The target is a peptidase C51 domain-containing protein from Sphingobacterium: MRNTDLLRRQIYEIAANEIGVRETGGDNKGPEISMYLAYVGLGDGYEWCAAFASWCYGEAGRSMPRNAWSPALFPKARCYTKVQFLKGDVRQADLFAIYSSQLKRIHHAGLVKAVDGPMLVSVEGNSHDCVESRRRPLTTIYAIANWID

The starting design is a 94-residue minibinder: KTKEELKKELEEFLNSPEYAKAHEKFVAIMIDLLENDLELYDETMDKLKQKADEMEEADDKEFGKMFSEFLKNQRALNSAEPSEEKEVYLKMFQ

Here is the predicted structure of the unmutated complex.
Amino acid sequence: MRNTDLLRRQIYEIAANEIGVRETGGDNKGPEISMYLAYVGLGDGYEWCAAFASWCYGEAGRSMPRNAWSPALFPKARCYTKVQFLKGDVRQADLFAIYSSQLKRIHHAGLVKAVDGPMLVSVEGNSHDCVESRRRPLTTIYAIANWID
Amino acid sequence: KTKEELKKELEEFLNSPEYAKAHEKFVAIMIDLLENDLELYDETMDKLKQKADEMEEADDKEFGKMFSEFLKNQRALNSAEPSEEKEVYLKMFQ
């Protein structure tokens, strides 16, 4: 059993245990959301997908990534090549990015559970105002980052 | 059909062996573009993102048209001979 496999499962399970957490009391608010945002140095009311991803890593004892801004989770040195991730050569607990043409930047991030053929299976904060698992075509993924190896 | 009903059908298709086959062909084409024409690779990926954004913003009627065209294109790619797959795929963006 490899050390990084156990850590990756731990990070994923931390994220999956949060599935069903939902905003309460207004946009980007709620006791759990406040906890994720506080981990990255913010108060209530901010978009929290990157804070959630950072918090999951922090709960597993990893100091990085720790950032409220989703583009900062995808430095080039951490990113797979397009060929690598389109082939599914990614690992549990890696981070994925969604790009916004409107904002001209990465605007959303989540955690990889697994790749299932052409589909990335995720756990994401701030998806439909909650923590949820989604299935997303790999063709819609802008970048994937490895913060563990 | 409404956009919500069509999104369910799209999800079913995306989880199907038919789409998995089309995806494998797409990966092979993208690898070829990366090796032989990086500028065209970048253009193709940008156009893919554009189409995904347009479908996200579409109303019921427009989504239906886009979904039908998407299915037709995946089936055309699956039916293409290996030597023609790249040309068939790139024509989808013209």

The target site combines nonpolar side chains (Val83, Leu86, Pro118, Met119, Pro137) with Thr139, Thr140 and the rings of Tyr99 and Tyr142. It also includes a polar loop at Ser101 and basic residues such as Lys82 and Arg135. All structures and outcomes here are computed, not measured. Each mutant is built on the best design so far, the incumbent, and compared with it.

## K49I + D53E

What happens when binder helix 3 trades Lys49 for isoleucine and Asp53 for glutamate? Neither original residue has assignable contacts, because the starting design cannot be placed reliably on the target.

The pair is computed to be strongly favorable and becomes the incumbent. Ile49 rests against target Tyr99, while Glu53 hydrogen-bonds to the side chain and backbone of target Ser101. Nonpolar packing and longer reach may both help, but their contributions cannot be separated.

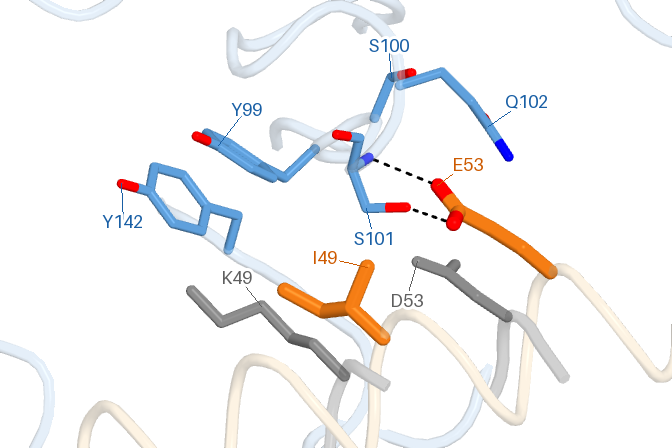
K49I + D53E near target Tyr99 and Ser101, with old side chains gray, new ones orange and target residues blue. Dashes in these pictures mark polar contacts in a single prediction; the text goes by what most predictions agree on, which may be fewer bonds.

## N15D + M45S

Binder Asn15 hydrogen-bonds to target Arg135, and Met45 grazes target Thr139. How do aspartate and serine compare?

Together they are computed to be unfavorable. Asp15 forms a salt bridge with Arg135, but Ser45 has no stable partner, and packing elsewhere shifts, with losses at target Lys82, Pro118 and Thr139. Those losses may outweigh the new charge pair, though neither mutation is tested alone.

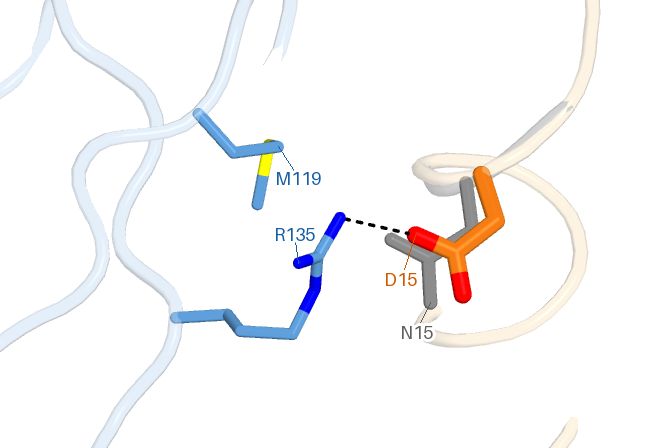
N15D with target Met119 and Arg135.

## L14Y + L34D

Binder Leu14 lies against target Met119 and Pro137, and Leu34 against target Lys82 and Val83. What do tyrosine and aspartate do in their places?

The combination is computed to be strongly unfavorable, leaving no reliable binding arrangement. Crowding at position 14 or a charge beside nonpolar surface at 34 could be responsible.

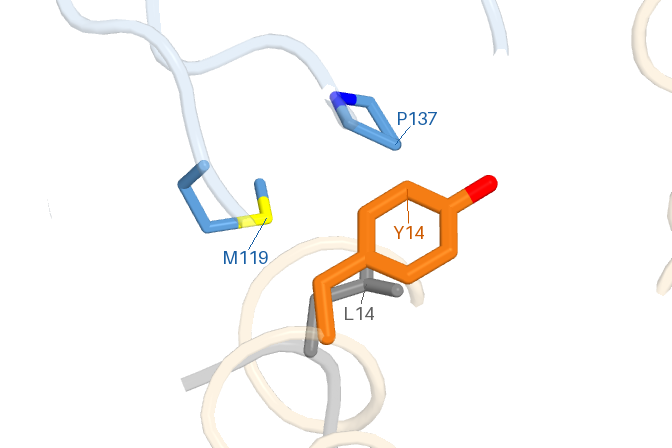
L14Y with target Met119 and Pro137.

## E53L

Can leucine replace binder Glu53, which touches and hydrogen-bonds to target Ser101?

This mutation is computed to be strongly unfavorable, and the binder's placement becomes uncertain. Leucine's side chain cannot form hydrogen bonds, so it probably suits this polar loop poorly.

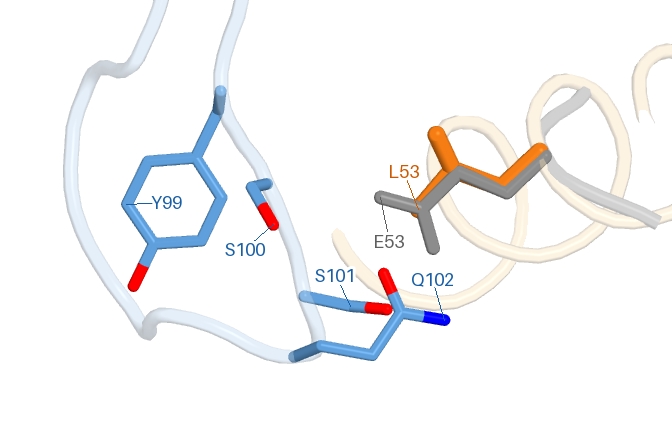
E53L overlaid on the incumbent's pose, near target Ser101 and Gln102.

## E56T

Binder Glu56, on helix 3, only brushes target His128. What if it becomes threonine?

The result is computed to be strongly unfavorable, with no dependable pose. So slight a contact does not explain this, although threonine's lower helix propensity or the lost charge might contribute.

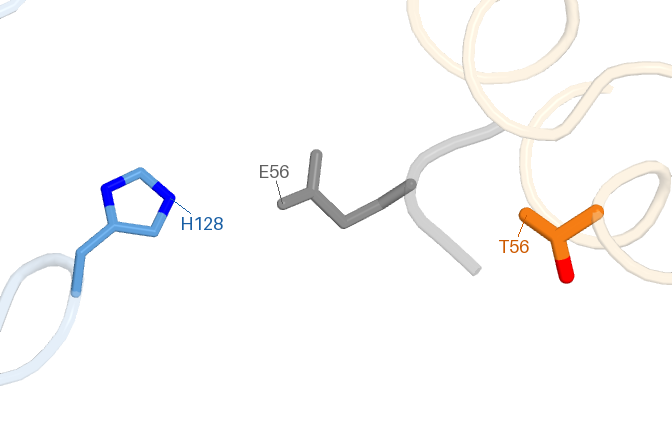
E56T overlaid on the incumbent's pose, near target His128.

## L48I

Does it matter if binder Leu48, which skims target Thr139 from helix 3, becomes its isomer isoleucine?

The swap is computed to be strongly unfavorable. Ile48 meets Thr139 more fully and binder His23 reaches target Leu138, but binder Ala20, Met30 and Glu53 lose packing contacts. Branching next to the backbone may shift how the helices sit.

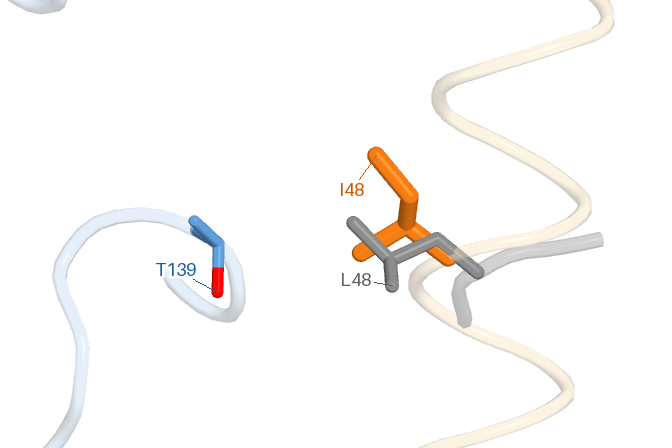
L48I with target Thr139.

## L34Y

Binder Leu34, on helix 2, sits against target Lys82 and Val83. How does tyrosine fare there?

It is computed to be strongly unfavorable, and no well-defined complex emerges. The spot seems to prefer a medium-sized aliphatic group, which would also fit the earlier mutant containing L34D.

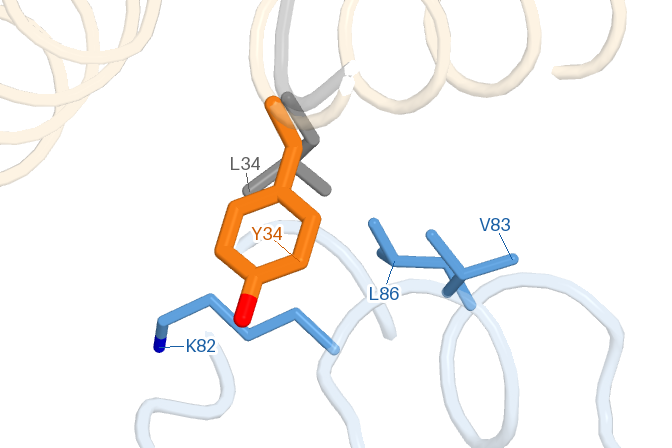
L34Y overlaid on the incumbent's pose, near target Lys82, Val83 and Leu86.

## F26I

On binder helix 2, Phe26 presses against target Thr139. What comes of exchanging its ring for isoleucine?

The exchange is computed to be favorable, and F26I joins the incumbent. Ile26 only grazes Thr139, and binder Ala20 leaves target Pro118, but binder Met45 and Leu48 now reach target Thr140. The smaller side chain may let helix 3 settle closer.

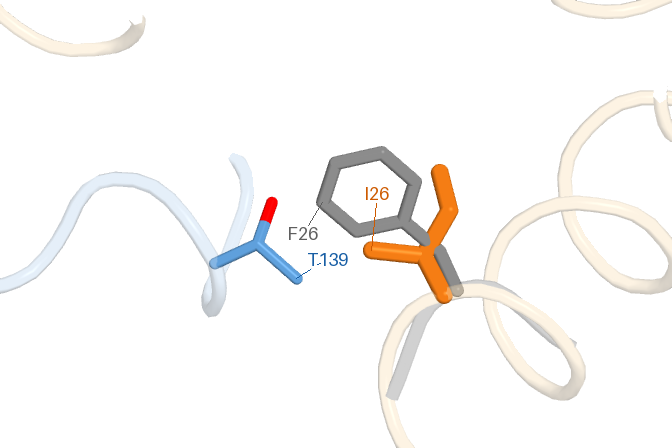
F26I with target Thr139.

## E53Y

What if tyrosine takes over from binder Glu53, the hydrogen-bond partner of target Ser101?

This mutant is computed to be unfavorable. Tyr53 leans on target Gln102 and binder Ile26 closes on target Thr139, but the Ser101 hydrogen bonds disappear. As with leucine, packing surface seems a poor substitute for them.

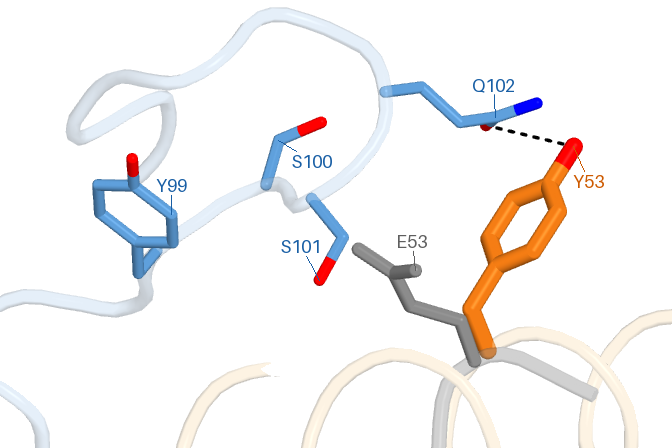
E53Y with target Tyr99, Ser100, Ser101 and Gln102.

## H23F

Binder His23, on helix 2, rests on target Pro118. Is phenylalanine's ring a suitable alternative?

It is computed to be strongly unfavorable, and the binder can no longer be positioned with confidence. Histidine's polarity or smaller size may matter, but its contact alone does not say why.

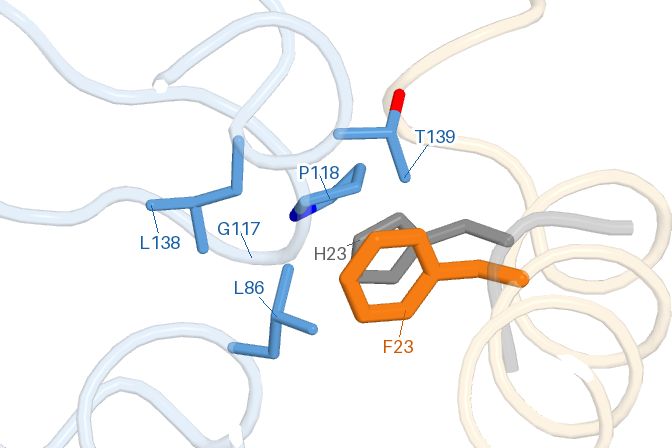
H23F with target Pro118, Leu138 and Thr139.

## Y41I

Binder Tyr41, on helix 3, lies alongside target Lys82. What does isoleucine make of that position?

The mutation is computed to be strongly unfavorable and yields no trustworthy pose. A short, branched side chain may be unable to cover lysine's long stem as a ring can.

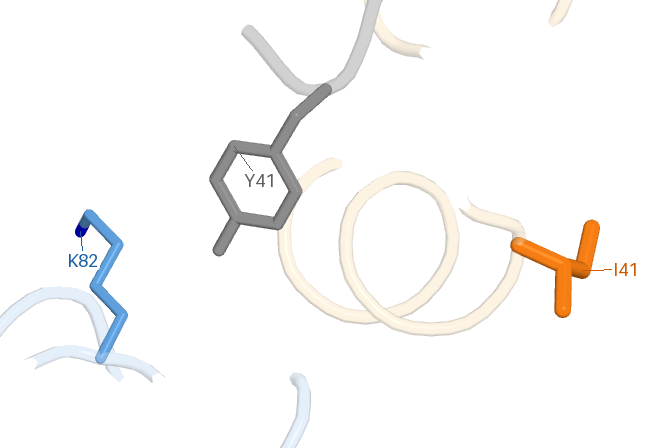
Y41I overlaid on the incumbent's pose, near target Lys82.

## L14A

What follows from trimming binder Leu14, which meets target Met119 and Pro137 from helix 1, to alanine?

The trim is computed to be unfavorable. Ala14 still touches Met119 but falls short of Pro137, suggesting that leucine is useful because it spans the patch.

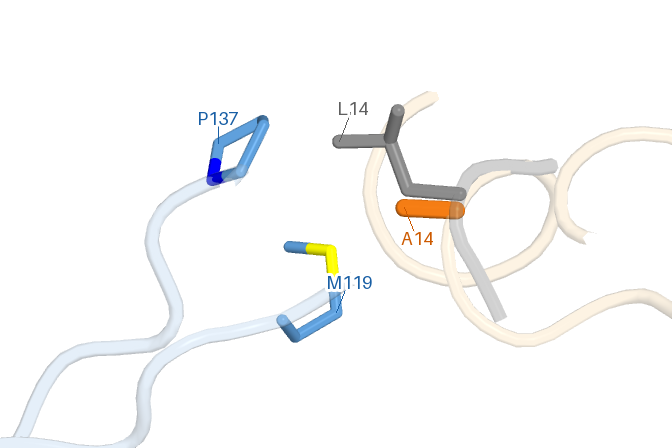
L14A with target Met119 and Pro137.

## M45F

In the incumbent, binder Met45 contacts target Thr140 from helix 3. How does phenylalanine compare?

It is computed to be favorable, so M45F is carried forward. Phe45 nestles among target Tyr99, Thr140, Ile141 and Tyr142. Binder Asp46 also gains packing and a hydrogen bond with Tyr99, and Ile26 settles onto target Thr139. The broad, rigid ring probably fills this surface better than flexible methionine or tiny serine.

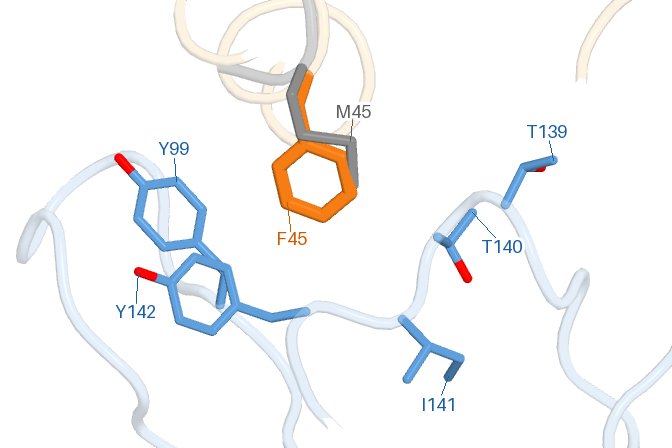
M45F with target Tyr99, Thr140, Ile141 and Tyr142.

## N15V

Binder Asn15, on helix 1, hydrogen-bonds to target Arg135. What changes with valine?

The effect is computed to be roughly neutral, and the incumbent keeps asparagine. Val15 hardly reaches Arg135, and binder Leu14 slips off target Pro137. The hydrogen bond appears dispensable, and losing Pro137 may not be the whole explanation for L14A.

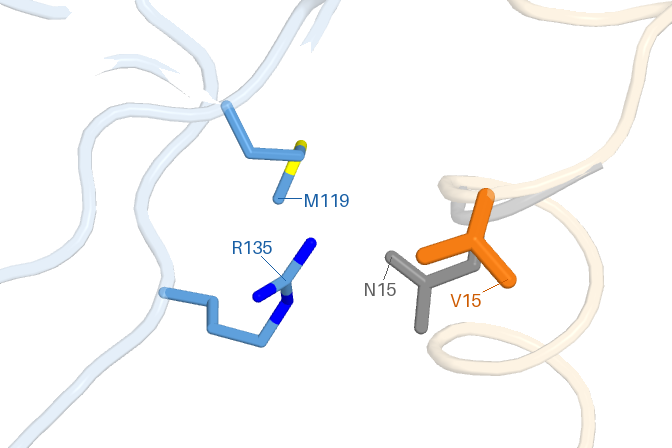
N15V with target Met119 and Arg135.

## Y41E

Binder Tyr41 touches the positively charged target Lys82. Would negatively charged glutamate suit that neighbor?

The substitution is computed to be strongly unfavorable, with no settled placement for the binder. Taken with Y41I, this suggests that the ring supplies a fit that neither opposite charge nor hydrophobicity alone replaces.

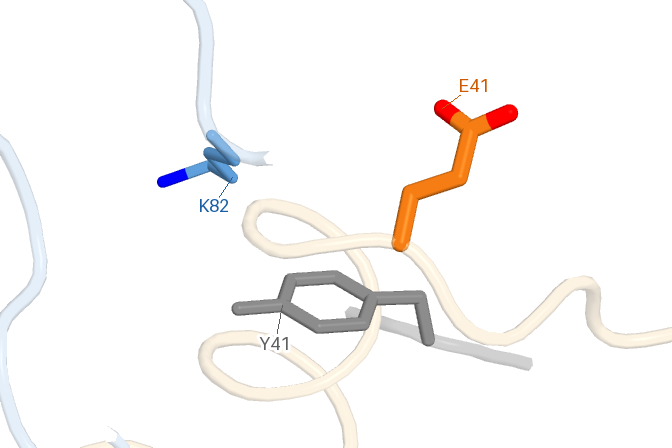
Y41E overlaid on the incumbent's pose, near target Lys82.

## E11R

Binder Glu11, on helix 1, makes no lasting contact with the target. What does reversing its charge with arginine do?

The reversal is computed to be essentially neutral and is not kept. Arg11 finds no stable partner either, which probably explains the tolerance.

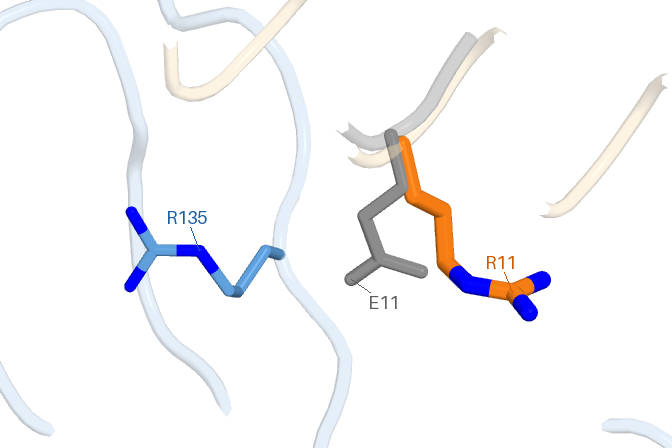
E11R with target Arg135.

## What the target wants

The best design overall carries F26I + M45F + K49I + D53E and is computed to be far more favorable than the start: KTKEELKKELEEFLNSPEYAKAHEKIVAIMIDLLENDLELYDETFDKLIQKAEEMEEADDKEFGKMFSEFLKNQRALNSAEPSEEKEVYLKMFQ

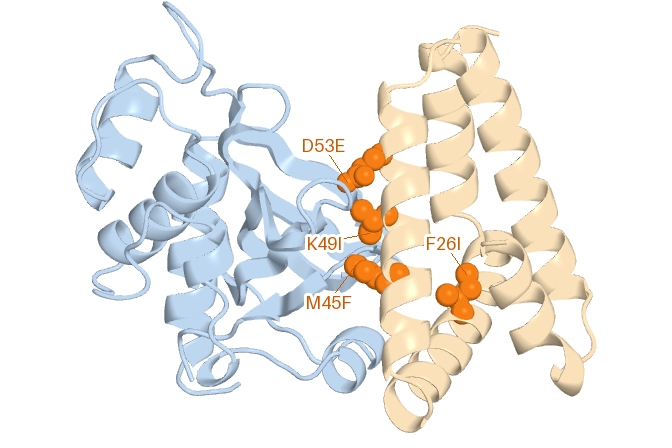
The final complex, with the target pale blue, the binder pale orange and side chains that differ from the start as orange spheres.

On binder helix 3, the predictions favor phenylalanine at 45 and a nonpolar isoleucine at 49 against target Tyr99 and Thr140, though Ile49 is tested only as part of a pair. They also favor tyrosine at 41 beside target Lys82 and glutamate at 53 to hydrogen-bond with target Ser101. In the final model, binder Asp46 adds a hydrogen bond to target Tyr99 and a salt bridge to target Lys104.

On binder helices 1 and 2, the predicted preference is for medium-sized aliphatic groups: Leu14 at target Met119 and Pro137, Ile26 at target Thr139, and Leu34 at target Lys82 and Val83. Histidine is preferred to phenylalanine at 23, beside target Pro118. Binder Tyr19, Val27, Met30 and Ile31 complete the modelled packing but remain untested, while positions 11 and 15 tolerate the single mutations tried.

The predictions argue against removing the ring at binder position 41, giving up the hydrogen bonds at 53, shrinking Leu14 or enlarging Leu34. They also favor keeping binder Leu48 and Glu56, where side chains branched next to the backbone are costly even though the original contacts look slight.